Interviewer: The target is the PadR N-terminal domain-containing transcription regulator from a Candidatus Bathyarchaeota archaeon: MPRKQGSIGKTKLMMLAIIYYLEKRRGEKPYGYAIWQILKKVFKSYLKPMDVRNIYRHLRDLTNMEYIKKVEVETVKGAPDRQLYALTDKGKKFTEDECKNHLELLEKSGNS

The starting binder is a nanobody, numbered sequentially like the target: EVQLVESGGGLVQAGGSLRLSCVASGIDISKYMMAWYRQPPGNERDWVATIFGDDTDYADSVKGRFTVSRDNAKNTLYLQMNSLEPEDTATYYCWDGDHDIWGQGTLVTVSS

Co-folded model of the target and the binder:
């Protein structure tokens, strides 16, 4: 049963914004490591020491909250499997409403 | 059963070097996000380095001094630690992000 709370932690908001940005700007469904790289690049000053474990816990929580969903797993020979994620309609609306500042930072980082 | 076993810790003088090993069984570590964490005495576990395929990344405090690598034939993750400082004193753990499994840790003590 997903647990709804009145507050979403800062890292989860950043992660939703990243997933939204990648879908909208690059047509990509990101995987955990890709999200982590952008967290480090764009949001470094807002995070405590980076914790890869926390990223996968957050992905699990966001999935249980129904803001994101697991989609296909990409298998590439000689490389790690990539569990891809996508925003749900609920997640898209929430991100548009709550992550404006985060999205602005991602747009100004320019590119990717 | 998945197991991670760290080794290579010990006492070293400041400025010295150590190479830590993490031998995995029950999984193929080349397929997953792997990381090193450390827990200084009396403190929380902190992220040190991550490896995913050919990509590596490091905490700012160790960048340029530590190198993460793997030997796929031996199913072993390595952490080469150079220019060690007393602040690097900690128990070092390897971690498999996809299965959320930790080793038992190996203690590194850096004396001034």
């Amino acid at each position: 049963m997903p647990r709804k709370q009145g507050s979403i932690g800062k890292t989860k908001l950043m992660m939703l914004a990243i997933i939204y940005y990648l879908e909208k700007r690059r047509g990509e469904k990101p995987y955990g490591y890709a999200i982590w790289q952008i967290l480090k690049k764009v949001f470094k000053s807002y995070l405590k020491p980076m914790d890869v474990r926390n990223i996968y816990r957050h992905l699990r929580d966001l999935t249980n909250m129904e803001y994101i969903k697991k989609v296909e797993v990409e298998t590439v020979k000689g490389a790690p499997d990539r569990q891809l994620y996508a925003l749900t309609d609920k997640g898209k609306k929430f991100t548009e409403d709550e992550c404006k500042n985060h999205l602005e930072l991602l747009e100004k980082s320019g590119n990717s | 059963e998945v197991q991670l076993v760290e080794s290579g810790g010990g006492l070293v003088q400041a400025g010295g070097s150590l190479r830590l090993s993490c031998v995995a069984s029950g999984i193929d570590i080349s397929k997953y996000m792997m990381a090193w964490y450390r827990q200084p005495p009396g403190n929380e576990r902190d992220w040190v380095a991550t490896i995913f395929g050919d990509d590596t990344d490091y905490a700012d405090s160790v960048k340029g001094r530590f190198t993460v690598s793997r030997d796929n034939a031996k199913n072993t993750l390595y952490l080469q630690m150079n220019s060690l400082e007393p602040e690097d004193t900690a128990t070092y753990y390897c971690w498999d992000g996809d299965h959320d499994i930790w080793g038992q840790g190996t203690l590194v003590t850096v004396s001034s």

Designer: All structures and binding effects here are computed predictions rather than laboratory measurements.

Interviewer: Does swapping the binder's Thr50 to Leu reduce affinity?

Designer: No, predicted affinity rises sharply. In CDR2, Thr50 rests against the target's Trp36, while Leu also reaches its Tyr33 and Val52, probably filling that hydrophobic patch better. Elsewhere, binder Asp57 gains a hydrogen bond to target Trp36, and binder Asp100 loses its salt bridge to target Arg53. This mutant becomes the template.

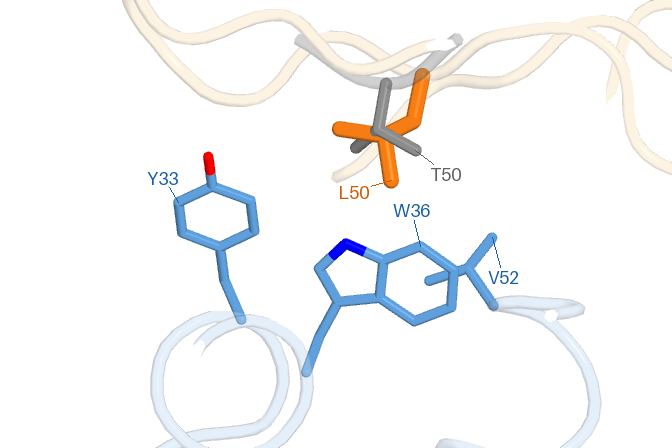
Thr50 to Leu, with the old side chain gray, the new one orange, and target Tyr33, Trp36 and Val52 blue. Dashes in these pictures mark polar contacts in a single prediction; only those that persist from model to model count as bonds in the text.

Interviewer: Would Phe52 to Tyr with Asp57 to Ile hurt the binder's grip?

Designer: Yes, it is expected to weaken binding greatly. Both sit in CDR2, where Phe52 lies against target Tyr31, Tyr33 and Pro80, and Asp57 forms a salt bridge with target Lys40. Ile cannot keep that bridge, but the mutant has no reliable pose, and either swap could be responsible.

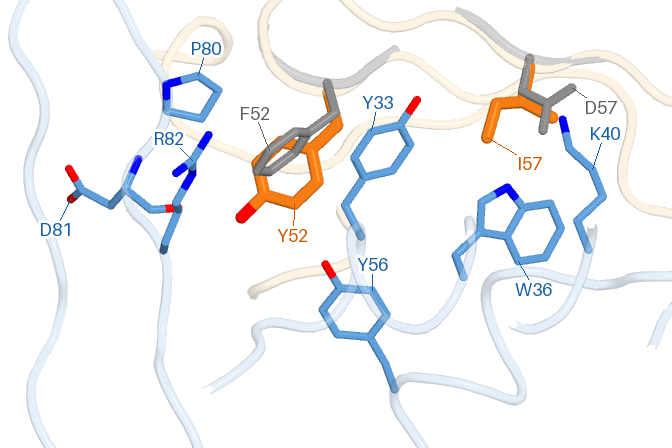
Phe52 to Tyr and Asp57 to Ile, overlaid on the template's pose near target Tyr33, Trp36, Lys40 and Pro80.

Interviewer: How would you categorise Lys31 to Ser: affinity-enhancing, reducing or neutral?

Designer: Strongly affinity-reducing, by prediction. This CDR1 residue makes a backbone-to-backbone hydrogen bond with target Asp81. Ser could in principle do the same, so that contact doesn't explain why the mutant cannot be placed with confidence.

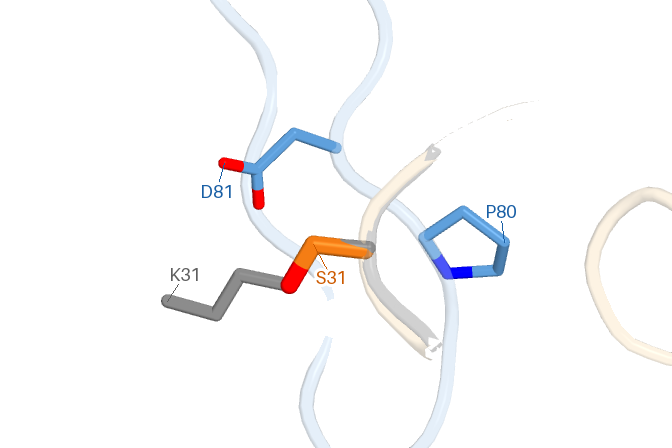
Lys31 to Ser, overlaid on the template's pose beside target Pro80 and Asp81.

Interviewer: If we change Phe52 to Thr, do we lose affinity?

Designer: Yes, computed affinity falls steeply, and no clear binding arrangement emerges. Thr is probably too small and polar to replace the ring against target Tyr31, Tyr33 and Pro80.

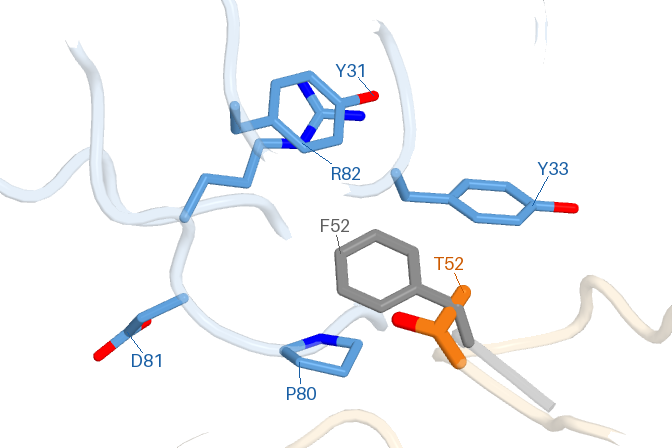
Phe52 to Thr, with target Tyr31, Tyr33 and Pro80.

Interviewer: True or false: Lys31 to Arg with Gly97 to Ala would outperform the template.

Designer: True, by a wide predicted margin. Arg31 keeps the backbone bond to target Asp81 and adds a salt bridge with it. In CDR3, Gly97 only grazes target Tyr56, whereas Ala sets a methyl group against it. Either gain could matter, and both swaps enter the template.

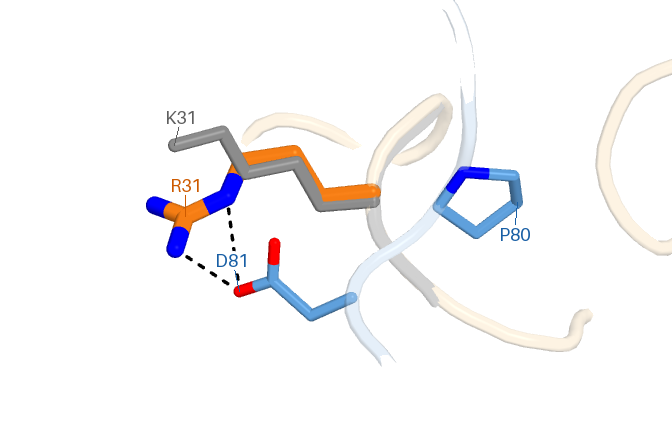
Lys31 to Arg, with target Pro80 and Asp81.

Interviewer: Is binding diminished with Tyr32 to Phe and Phe52 to Arg?

Designer: Yes, modelled binding is diminished. CDR1 position 32 skims target Pro80 and Asp81 with either ring. Arg52 keeps Phe's packing partners and hydrogen-bonds to the backbone of target Asp81, but may be repelled by the target's nearby Arg82. Binder Leu50 and Asp57 also lose packing against target Tyr33 and Lys40 respectively, and binder Asp60 loses a salt bridge to target Lys44.

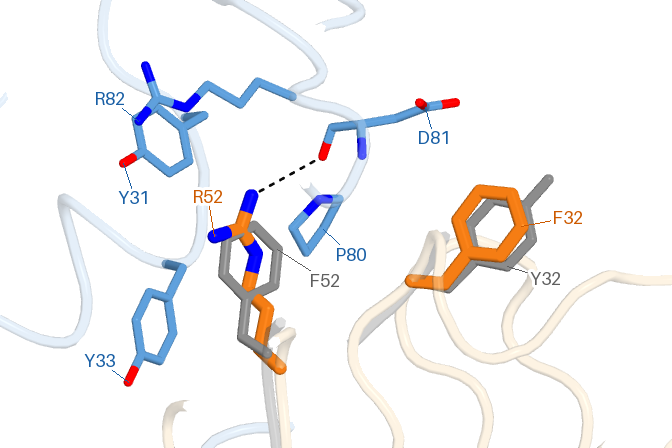
Phe52 to Arg and Tyr32 to Phe, with target Tyr31, Tyr33, Pro80, Asp81 and Arg82.

Interviewer: Does Phe52 to Leu with Gly53 to Val reduce affinity?

Designer: Yes, predicted affinity drops heavily, leaving the pose uncertain. Leu gives up the aromatic ring, while Val adds bulk where CDR2's Gly53 just brushes target Pro80. Poorer packing or a strained loop could each contribute.

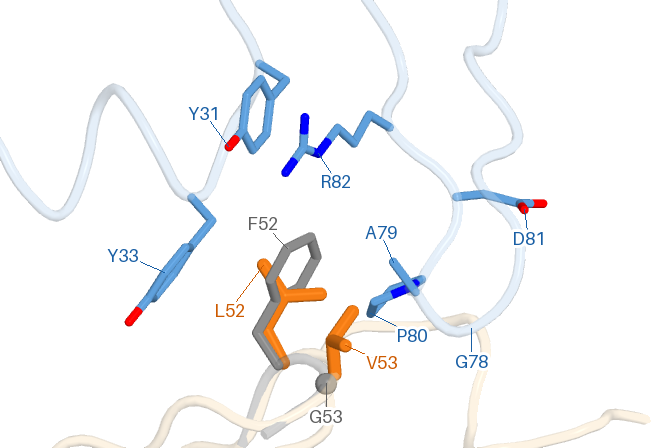
Phe52 to Leu and Gly53 to Val, overlaid on the template's pose near target Tyr31, Tyr33 and Pro80.

Interviewer: Would Tyr32 to Glu with Gly53 to Ala hurt the grip?

Designer: Yes, the expected grip is far weaker. Both original residues make only glancing contact, and the mutant has no dependable pose to explain the loss. Glu might be unwelcome near target Asp81, or the swaps might reshape their loops.

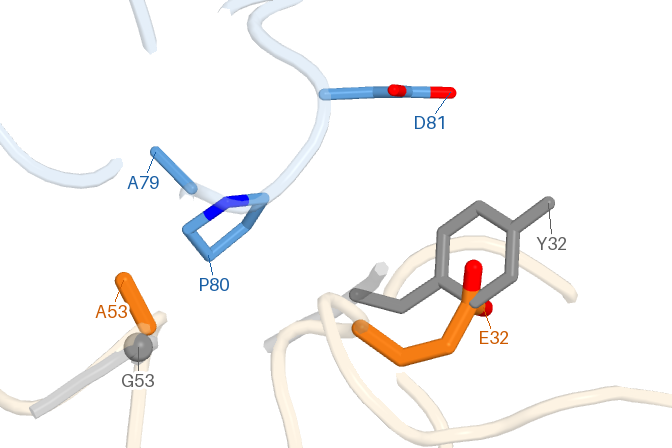
Gly53 to Ala and Tyr32 to Glu, overlaid on the template's pose beside target Ala79, Pro80 and Asp81.

Interviewer: Which category fits Asp100 to Gln: enhancing, reducing or neutral?

Designer: Reducing, with a large computed loss. In the template, this CDR3 Asp sits at the fringe of target Arg53 and Arg60. Gln gains a hydrogen bond to Arg60, so contacts alone don't explain the result. A negative charge near two arginines may be worth more than that bond.

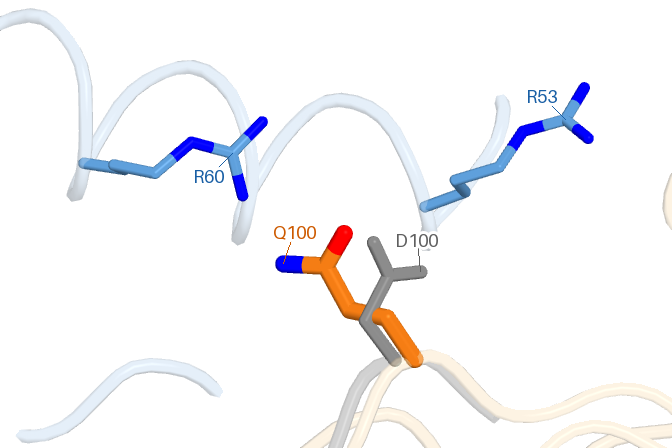
Asp100 to Gln, with target Arg53 and Arg60.

Interviewer: If we change Met33 to Asp and Asp100 to Glu, do we lose affinity?

Designer: Yes, predicted affinity falls a long way, with no convincing pose. CDR1's Met33 nestles against target Tyr33, Val52 and Tyr56, where burying a charge is probably costly. Glu100 preserves its charge, but its effect cannot be separated out.

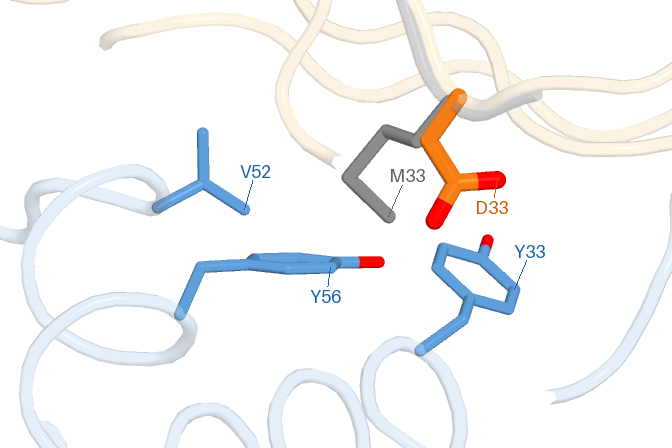
Met33 to Asp, overlaid on the template's pose against target Tyr33, Val52 and Tyr56.

Interviewer: True or false: Ala97 to Pro with Asp100 to Asn would beat the template.

Designer: False, it is predicted to bind far less well, and its placement is unclear. Pro may distort CDR3 where Ala meets target Tyr56, while Asn removes the negative charge near target Arg53 and Arg60.

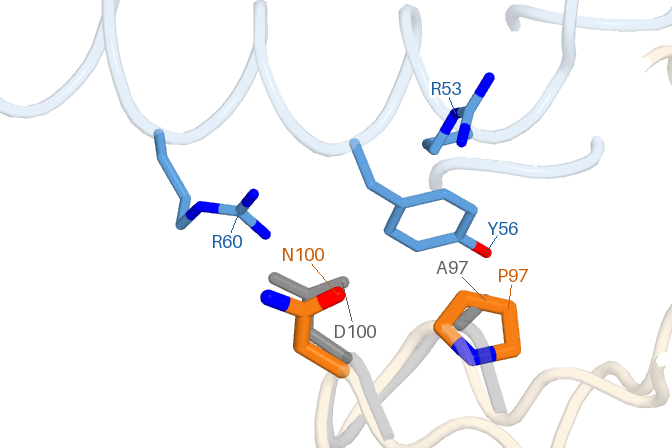
Ala97 to Pro and Asp100 to Asn, with target Arg53, Tyr56 and Arg60.

Interviewer: Is binding diminished in the Asp57 to Glu mutant?

Designer: Yes, computed binding is weaker. Glu keeps the hydrogen bond to target Trp36 and the salt bridge to target Lys40, but its packing shifts from that lysine to target Tyr33, where it adds a hydrogen bond. Binder Asp60 loses its bridge to target Lys44. The extra length may disturb the fit.

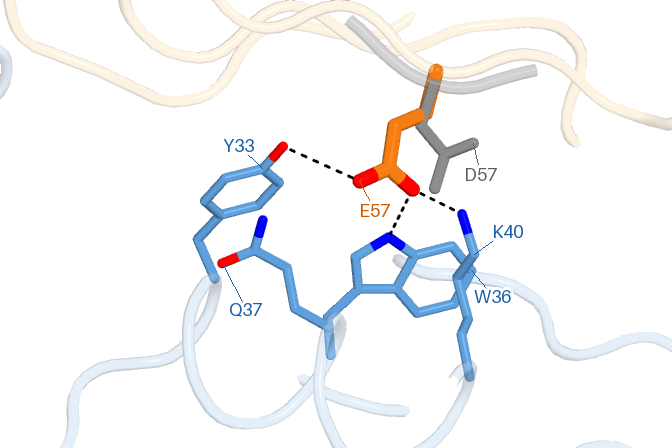
Asp57 to Glu, with target Tyr33, Trp36, Gln37 and Lys40.

Interviewer: Does Tyr32 to Phe with Asp57 to Arg reduce affinity?

Designer: Yes, modelled affinity decreases greatly. Position 32 stays marginal. Arg57 leans on target Trp36 without the hydrogen bond, and replaces attraction to target Lys40 with likely repulsion. Binder Ala97 and Asp100 gain contacts with target Arg60, but binder Met33 loses target Tyr33, and framework Trp47 loses target Asp51 and Val52. The charge reversal is a plausible cause, though it isn't isolated.

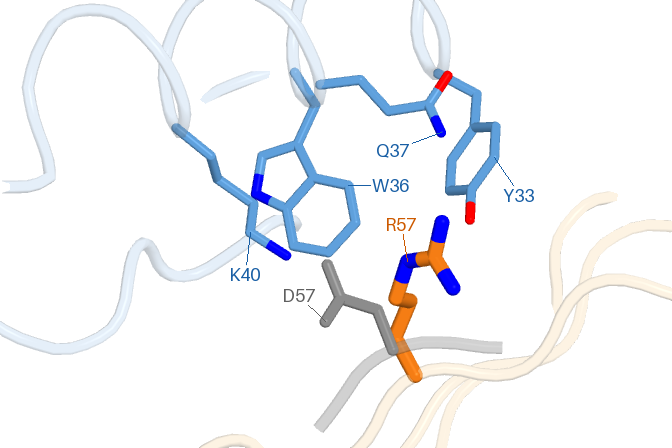
Asp57 to Arg, with target Tyr33, Trp36, Gln37 and Lys40.

Interviewer: Would Asp55 to Lys with Asp57 to Trp hurt the grip?

Designer: Yes, it is predicted to loosen it severely, with no trustworthy pose. In the template, Asp55 lies against target Tyr33 and Asp57 pairs with target Lys40. Removing both CDR2 acids and adding a positive charge probably suits that region poorly.

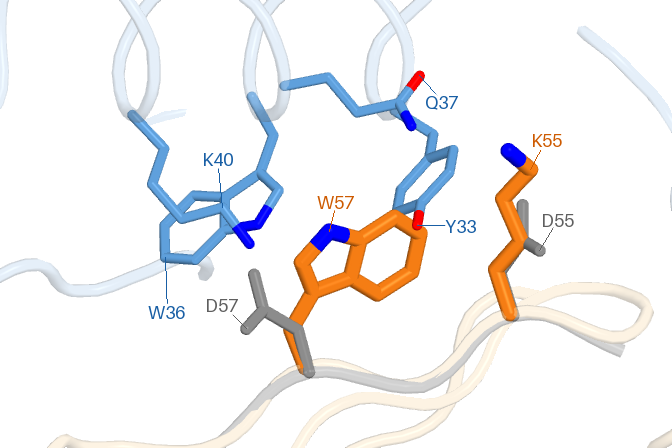
Asp57 to Trp and Asp55 to Lys, overlaid on the template's pose near target Tyr33, Trp36 and Lys40.

Interviewer: Categorise Asp55 to Tyr with Ala97 to Gln: enhancing, reducing or neutral?

Designer: Strongly affinity-reducing in the prediction. Both swaps enlarge small residues that already touch the target, at its Tyr33 and Tyr56 respectively. Crowding is possible, but the structure is too uncertain to show it.

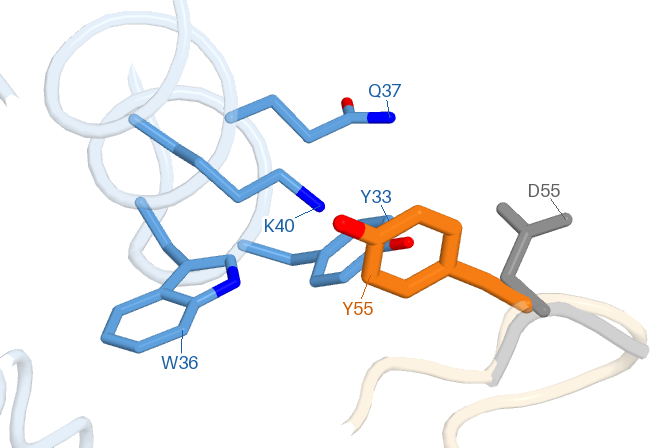
Asp55 to Tyr, overlaid on the template's pose near target Tyr33, Trp36, Gln37 and Lys40.

Interviewer: If we change Met33 to Leu and Asp98 to Ala, do we lose affinity?

Designer: No, we are predicted to gain it. Leu meets target Tyr33, Val52 and Tyr56 just as Met does, and CDR3 position 98 has no lasting target contact either way. The contacts don't explain the gain, though the less flexible Leu might settle more easily. Both swaps join the template.

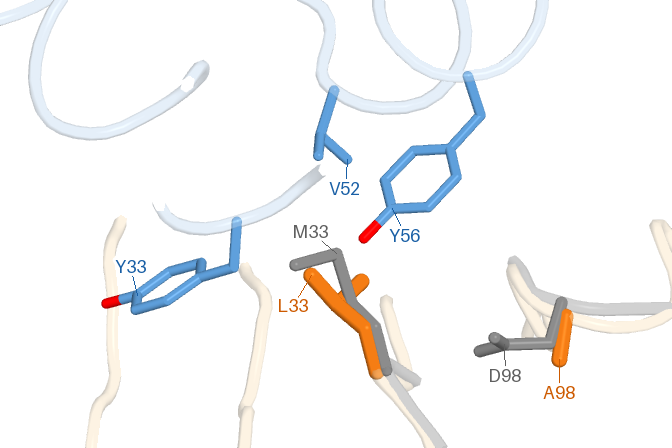
Met33 to Leu and Asp98 to Ala, with target Tyr33, Val52 and Tyr56.

Interviewer: True or false: Arg31 to Lys with Phe52 to Glu would outperform the template.

Designer: False, its expected binding is much poorer, with no well-defined pose. Returning to Lys may forfeit the salt bridge to target Asp81, and Glu puts a charge where Phe fits against target Tyr31, Tyr33 and Pro80.

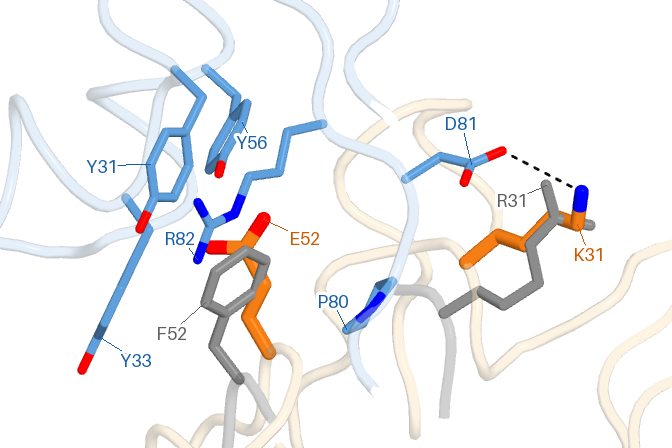
Phe52 to Glu and Arg31 to Lys, with target Tyr31, Tyr33, Pro80 and Asp81.

Interviewer: Which design comes out best overall?

Designer: The one carrying Lys31 to Arg, Met33 to Leu, Thr50 to Leu, Gly97 to Ala and Asp98 to Ala. It has a confidently modelled interface and is predicted to bind far better than the start. Its sequence is: EVQLVESGGGLVQAGGSLRLSCVASGIDISRYLMAWYRQPPGNERDWVALIFGDDTDYADSVKGRFTVSRDNAKNTLYLQMNSLEPEDTATYYCWDAAHDIWGQGTLVTVSS

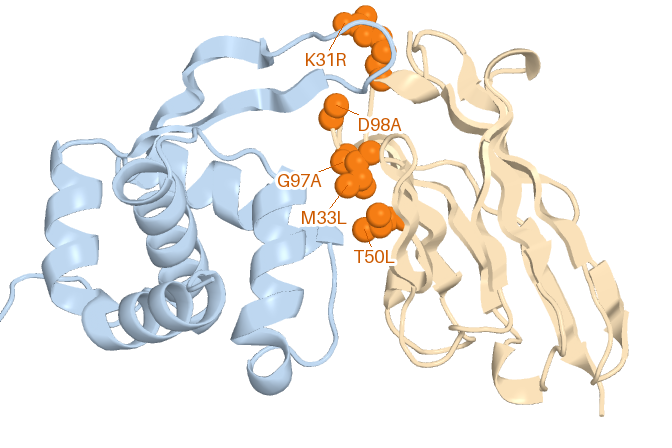
The final complex, with the target pale blue, the binder pale orange and side chains changed from the start as orange spheres.

Interviewer: So what does this target want from a binder?

Designer: The predictions favor a hydrophobic centre, with binder Leu33, Leu50, Phe52 and a small Ala97 covering the target's Tyr31, Tyr33, Trp36, Val52, Tyr56 and Pro80. Leu50 is the only improvement traced to a single swap. Binder Tyr37, Trp47, Trp95 and Trp102 extend the interface, though no mutant tests them.

Around that centre, they favor complementary charges: binder Arg31 for target Asp81, binder Asp57 for target Lys40, and binder Asp100 for target Arg53.

On the binder, they argue against Ser at 31, Thr at 52, the longer Glu at 57 and neutral Gln at 100. Every mutant that replaces Phe52 or Asp57 fares worse. Paired swaps also suggest, less firmly, keeping Tyr32, Gly53 and Asp55, and avoiding an acid at 33, Pro or Gln at 97, and positive charges beside the target's Lys40 or Arg82.